Varying a minibinder against a spider SPOC domain

The binder covers a largely helical surface of a SPOC domain-containing protein from Araneoidea. Neighbouring loops and strands complete the site, which mixes hydrophobic, polar and charged side chains.

Target sequence: MSYELKYPDVWCGEFLVKGQRAPMKLNYVGGNINIAISALPKSKPIPHIKISQQVTPGRFPSFKTKKACLLTATPFGRTPKEKMDQVRILKGTFGKYIKTKDSAIGMAALQSTEPEKISYKAYIITPSEVTSRLIVRYAPDWYYSICDQMHFLVIISL

Starting binder, 89 residues: SKMEKNFEEMQDSGDKEVSSPAERKIDRFLIKLLVKIIFAEFRVKRRIERLKAESGLGDDDPIIQFLKFIYNILDPILRALEKILLAMQ

Here is the predicted structure of the unmutated complex.
Amino acid sequence: MSYELKYPDVWCGEFLVKGQRAPMKLNYVGGNINIAISALPKSKPIPHIKISQQVTPGRFPSFKTKKACLLTATPFGRTPKEKMDQVRILKGTFGKYIKTKDSAIGMAALQSTEPEKISYKAYIITPSEVTSRLIVRYAPDWYYSICDQMHFLVIISL
Amino acid sequence: SKMEKNFEEMQDSGDKEVSSPAERKIDRFLIKLLVKIIFAEFRVKRRIERLKAESGLGDDDPIIQFLKFIYNILDPILRALEKILLAMQ
């Protein structure tokens, strides 16, 4: 309960990666939450985020907190079996990067529809010591609750 | 690495009031320490679970009691550090 007040669920939908669908829940952990509200798709019945590119660490941008929103993505399901199925899909898609010290970085293009059309980029980053330190910086108690399961750091920026 | 530098720049450029160099060094130390304690506590929990499942050890076993003792030291430290870091935000 207290985590939901501090780190609200801001989105529930599917990640699309190479034709695979993985239900995911996003929680706010830091930065400018209005970017997430504006950028995240809200279409029904189920919104999706298409991860269409991989980004090398050398091309990973520098972010300013006022112009970026930090989120965590965790598998969404009502049962442990459903969550394990989503983990299997994500591991099959990002498998080699999840098992290495280097984070894999996926990128999705997002667009706001209101009040104006604004383009955003979402970066979906696999777990590493660096991402752990960043999540802990903003949300140490939230990180403790998710650190032993599959999670992604998500950064949305202009 | 470039990615690590970009993440550390993001950590230093938050919406908070500008902090002194000494406060930033303390924040980085606390974050590193907290991450280490989180993983240490997780490893202790997992080892207790594995010993019970694989070896059939009960809670009265000296090894289980020792690991529980370590957990009982780590967990309050973890909770105190979390509160301190959140209060500094």

All structures and binding outcomes here are computed, and none is measured. Each step alters the parent sequence, meaning the best design so far, and is compared with it. Substituted positions always belong to the binder.

Problem: Do G to D at position 14 and E to Q at position 41 leave binding better or worse?

Solution: Far better, by prediction. The starting binder cannot be placed reliably on the target, but this variant can. D14 in helix 1 hydrogen-bonds to target T65 and Y138, and Q41 in helix 2 to target Y144. Both suit these hydroxyl-bearing partners, and replacing glycine may steady the helix, but their contributions cannot be separated. Both are carried forward.

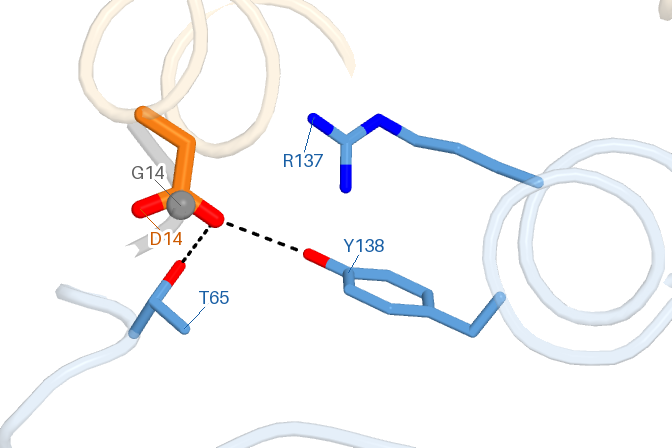
G to D at position 14, old residue gray and new orange, with target T65, R137 and Y138 in blue. These views use one predicted model apiece and draw its polar contacts as dashes; the text goes by what most predictions agree on, which may be fewer bonds.

Problem: Is the interaction likely to be reinforced by F to L at position 39?

Solution: No, it is predicted to be severely undermined. F39 in helix 2 rests against target E129, whereas the leucine variant has no dependable placement. The broad ring may provide support that leucine cannot. The parent sequence stays.

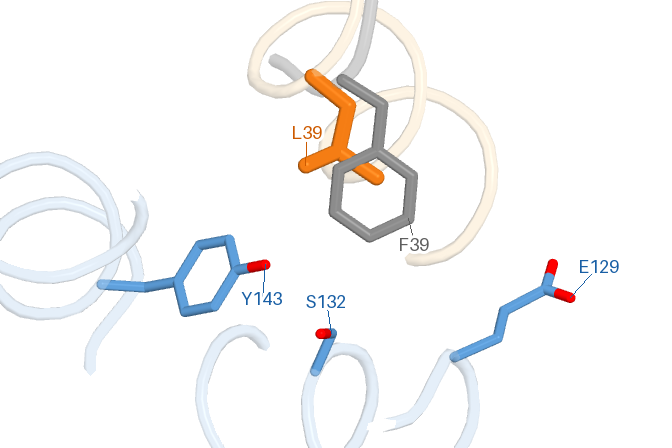
F to L at position 39, with target E129, S132 and Y143.

Problem: Can I order R to W at position 79 with Q to M at position 89 without losing binding?

Solution: No, predicted binding drops sharply. R79 in helix 3 lies against target Y144, and the terminal Q89 hydrogen-bonds to the backbone of target R137 and Y138. The variant no longer docks convincingly. Methionine cannot reproduce the amide's bonds, though tryptophan's bulk could also be responsible. Neither is kept.

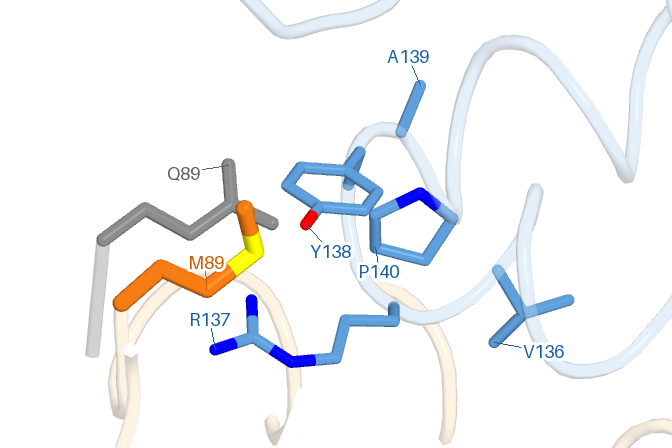
Q to M at position 89, with target R137, Y138 and P140.

Problem: Does E to I at position 82 help or harm binding?

Solution: It helps greatly in the model. E82 in helix 3 touches only target D141, while isoleucine also reaches target P140 and Y144. It probably relieves repulsion between acids and gives those rings a nonpolar partner. Binder D75 also gains a hydrogen bond to target Y144. I82 joins the parent sequence.

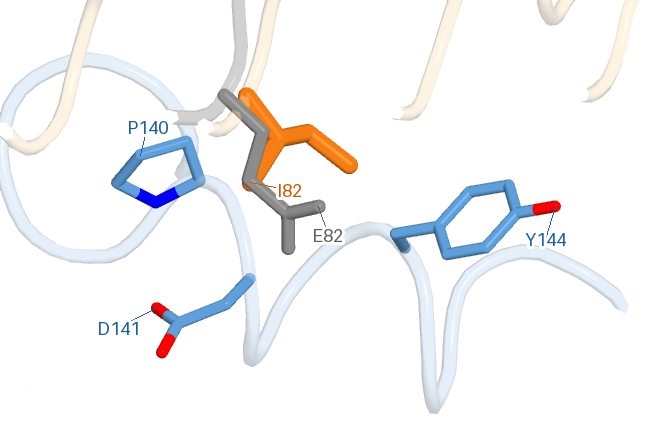
E to I at position 82, with target P140, D141 and Y144.

Problem: With Q to A at position 11 and I to V at position 31, does binding drop?

Solution: No, it is expected to hold steady. Position 11 in helix 1 trades target L134 for Y138 and keeps R137. In helix 2, valine meets target R133, V136 and R137 just as isoleucine does, so smaller side chains seem adequate. Neither is adopted.

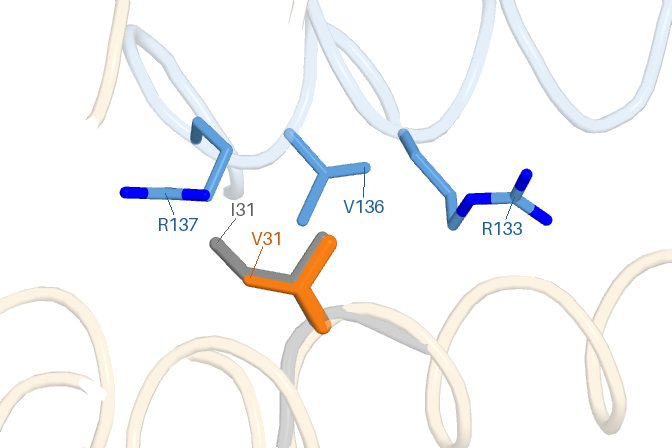
I to V at position 31, with target R133, V136 and R137.

Problem: Do F to I at position 7 and F to K at position 42 affect binding?

Solution: Not appreciably, as modelled. Position 7 in helix 1 keeps target F60, V130 and L134 but loses F63, L153 and I155. In helix 2, the ring's contact with target C147 and D148 gives way to a lysine hydrogen bond to the C147 backbone. The parent sequence stands.

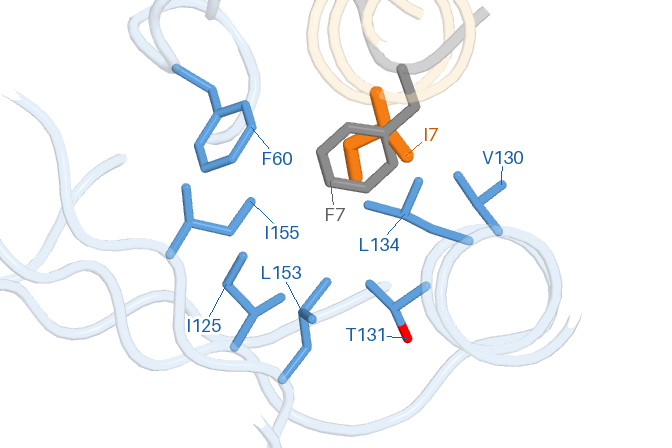
F to I at position 7, with target F60, V130 and L134.

Problem: Does F to I at position 7 alone leave binding better or worse?

Solution: Neither; predicted binding looks about equal. Isoleucine again covers less of the target's hydrophobic patch, and holding F60, V130 and L134 apparently suffices. This suggests that K42 masks no large loss in the previous step. F7 stays.

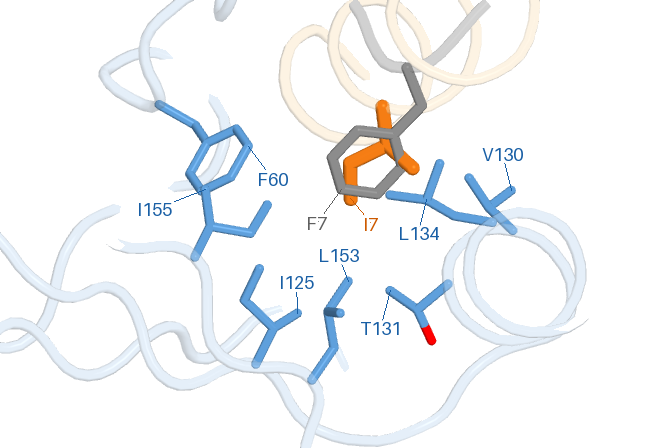
F to I at position 7, with target F60, L153 and I155.

Problem: Are M to L at position 3 and D to W at position 27 likely to reinforce the interaction?

Solution: No, the prediction leaves it as is. Leucine preserves methionine's nonpolar contact from helix 1 to target F60. In helix 2, tryptophan leans on target R137, which aspartate only grazes, without evident benefit. Neither is retained.

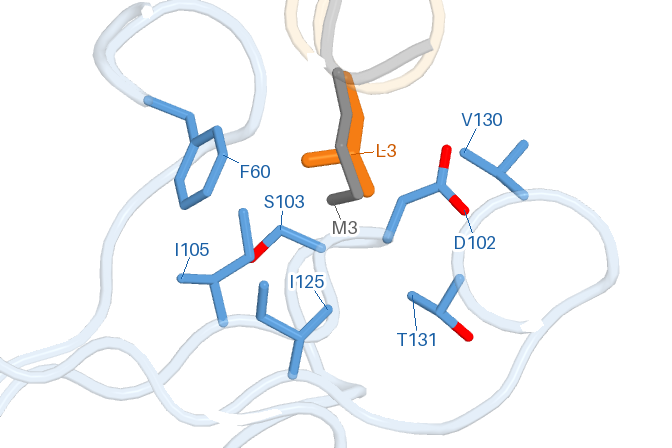
M to L at position 3, with target F60, I125 and V130.

Problem: Can I order M to T at position 3 with L to M at position 78 without losing binding?

Solution: No, binding is expected to drop. Position 3 still meets target F60, and position 78 in helix 3 still meets target Y144. Small, polar threonine may suit the hydrophobic patch less well, and binder F7 and M10 lose target L153 and L134 respectively, but neither substitution is isolated. Both are dropped.

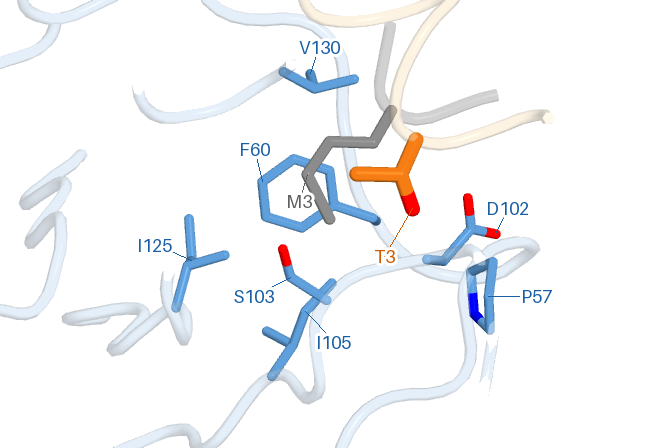
M to T at position 3, with target P57, F60 and I125.

Problem: Does K to H at position 2 help or harm binding?

Solution: Neither, really, by prediction. Lysine, early in helix 1, touches target G58. Histidine adds target P57 and F60, including a backbone hydrogen bond to F60, yet the extra contacts bring no gain. K2 remains.

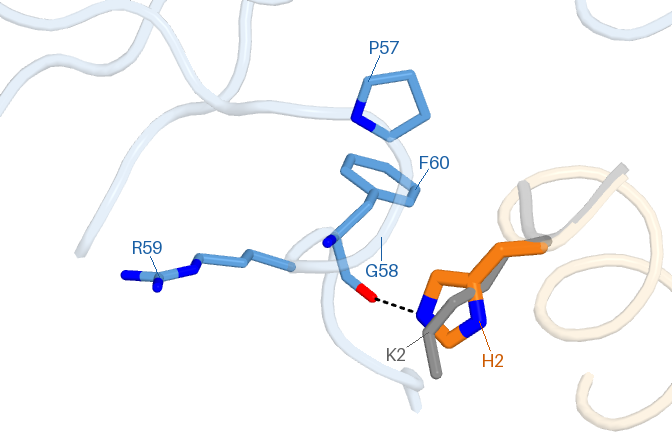
K to H at position 2, with target P57, G58 and F60.

Problem: With E to D at position 4 and D to F at position 14, does binding drop?

Solution: Yes, computed binding drops. Position 4 in helix 1 loses its salt bridge to target R133 and most contact with V130. F14 lies against target T65 and Y138 without aspartate's hydrogen bonds. A bulky ring may fit poorly at this polar spot, although either substitution could contribute. Neither is kept.

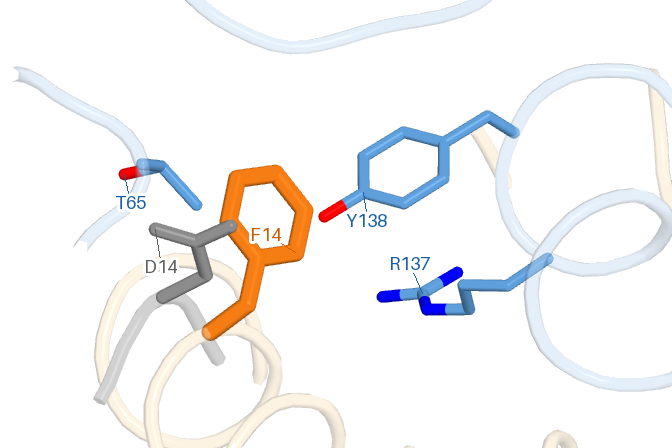
D to F at position 14, with target T65, R137 and Y138.

Problem: Does F to N at position 39 affect binding?

Solution: It seems to: predicted binding weakens. In the current parent sequence, F39 covers target S128 and E129, while asparagine merely brushes target Y143. Binder V35 and K36 also lose target E129. Both replacements point to a need for the ring, though the contacts do not explain why leucine fares worse. F39 stays.

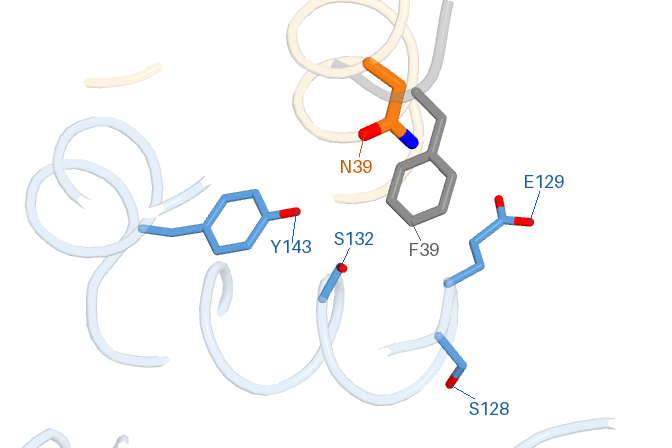
F to N at position 39, with target S128, E129 and Y143.

Problem: Do E to D at position 4 and K to R at position 45 leave binding better or worse?

Solution: Neither; modelled binding is about equal. This time D4 keeps both the contact with target V130 and the salt bridge to R133. In helix 2, arginine forms a salt bridge with target D148, which lysine scarcely reaches. The result casts suspicion on F14 in the earlier pair, without proving it responsible. The parent sequence is unchanged.

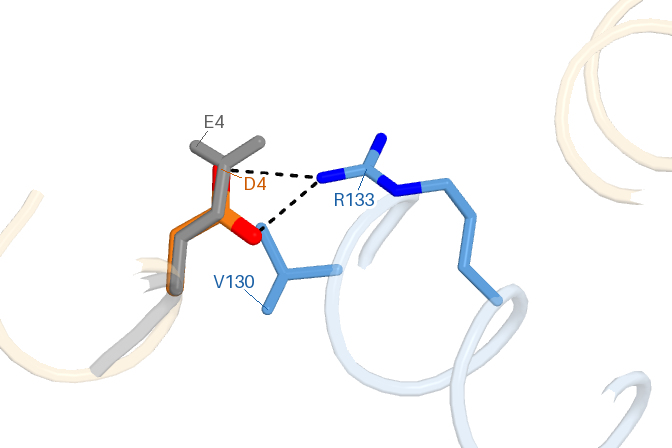
E to D at position 4, with target V130 and R133.

Problem: Are M to W at position 10 and L to Y at position 78 likely to reinforce the interaction?

Solution: No, they are predicted to undermine it. In helix 1, tryptophan keeps target F63 and T65, exchanges L134 for A68 and L70, and hydrogen-bonds to Y138. Tyrosine adds a hydrogen bond to the existing contact with target Y144. However, binder helix 2 loses contacts with target S128 and E129, so the larger rings may shift the binder. Both are discarded.

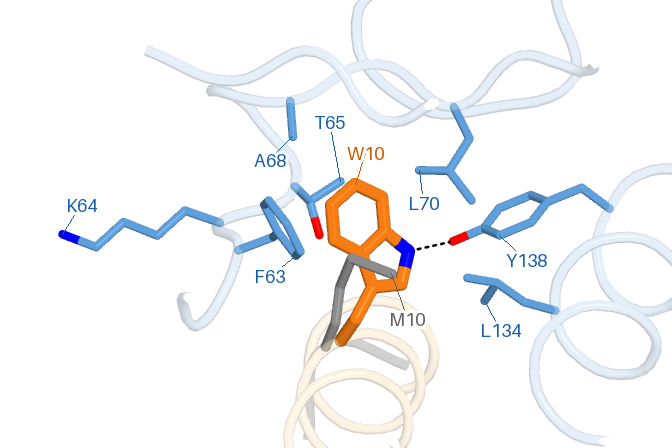
M to W at position 10, with target F63, T65, L70 and Y138.

Problem: Can I order I to Y at position 31 with K to Y at position 45 without losing binding?

Solution: No, predicted binding falls steeply. Y31 gains a hydrogen bond to target R137 but loses R133, and Y45 finds no lasting partner where lysine skims target D148. Crowding at 31 or lost positive charge at 45 might contribute, but these modest contact changes hardly explain the size of the fall. Neither is adopted.

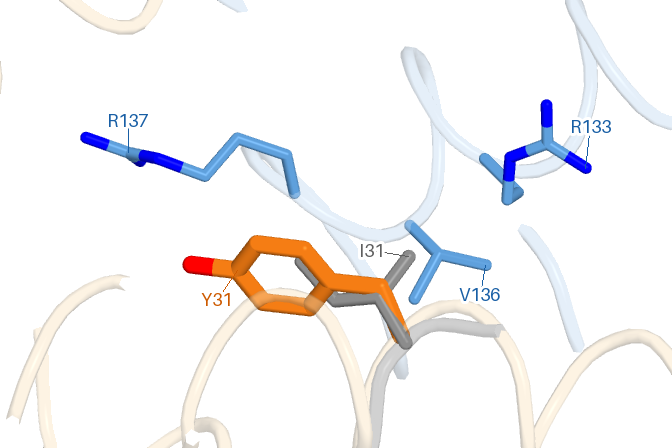
I to Y at position 31, with target R133, V136 and R137.

Problem: Do D to R at position 27 and F to L at position 42 help or harm binding?

Solution: They help, according to the model. Leucine retains the ring's contacts with target C147 and D148. Arginine lies against target R137 more fully than aspartate, despite their like charges. Binder Q41 regains its hydrogen bond to target Y144, and binder K45 settles against target D148, so helix 2 may sit more favorably even as it loses contacts around target E129. Neither substitution earns sole credit, and both are carried forward.

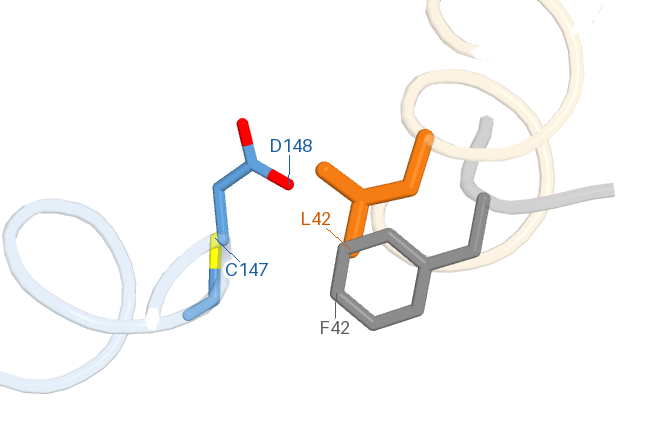
F to L at position 42, with target C147 and D148.

Problem: With N to K at position 6, does binding drop?

Solution: No, computed binding holds steady. N6 in helix 1 hydrogen-bonds to target S62 and the backbone of F60 and P61. Lysine keeps the S62 bond and lies along all three, perhaps offsetting the lost backbone bonds. N6 remains.

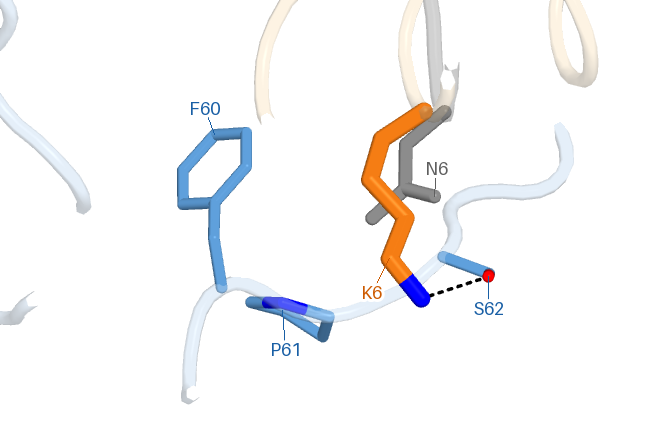
N to K at position 6, with target F60, P61 and S62.

Problem: Does D to N at position 14 affect binding?

Solution: It doesn't appear to in the prediction. Asparagine gives up the hydrogen bonds to target T65 and Y138 and only skims T65 and R137. Those bonds therefore seem dispensable in this parent sequence, which keeps D14.

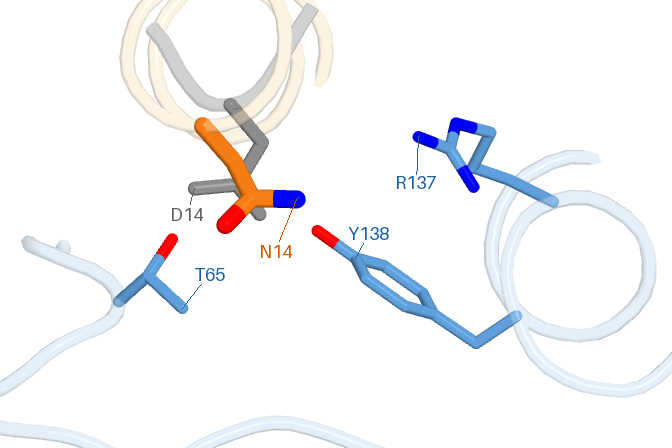
D to N at position 14, with target T65, R137 and Y138.

The best design overall carries D14, R27, Q41, L42 and I82, and is predicted to bind far better than the start, with a confidently modelled interface.

Final sequence: SKMEKNFEEMQDSDDKEVSSPAERKIRRFLIKLLVKIIFAQLRVKRRIERLKAESGLGDDDPIIQFLKFIYNILDPILRALIKILLAMQ

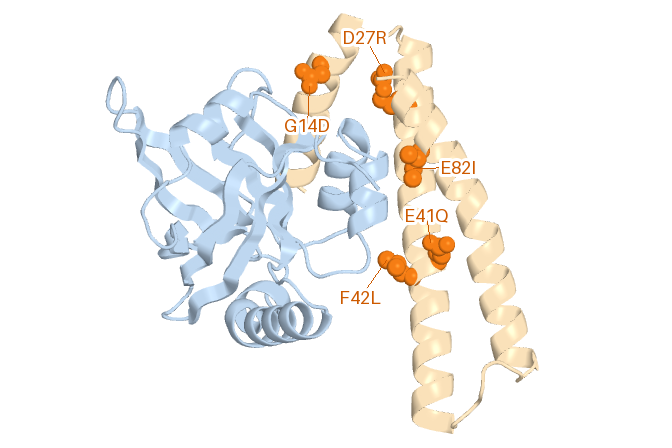
The final complex, target pale blue and binder pale orange, with side chains that differ from the start as orange spheres.

The clearest predicted preferences are for isoleucine over glutamate at binder position 82, against target P140, D141 and Y144, and for phenylalanine at 39, beside target E129. Along helix 1, the predictions favor nonpolar side chains at 3, 7 and 10 for the patch around target F60, an acid at 4 facing target R133, and a compact polar residue at 14. With less certainty, since the evidence comes from paired substitutions, they favor isoleucine or valine at 31, glutamine at 41, R27 together with L42, and a positive charge at 45 near target D148.

They disfavor leucine or asparagine at 39, as well as the pairs that bring threonine to 3, methionine to 78 or 89, or aromatic rings to 10, 14, 31, 45, 78 or 79, even where those rings add hydrogen bonds.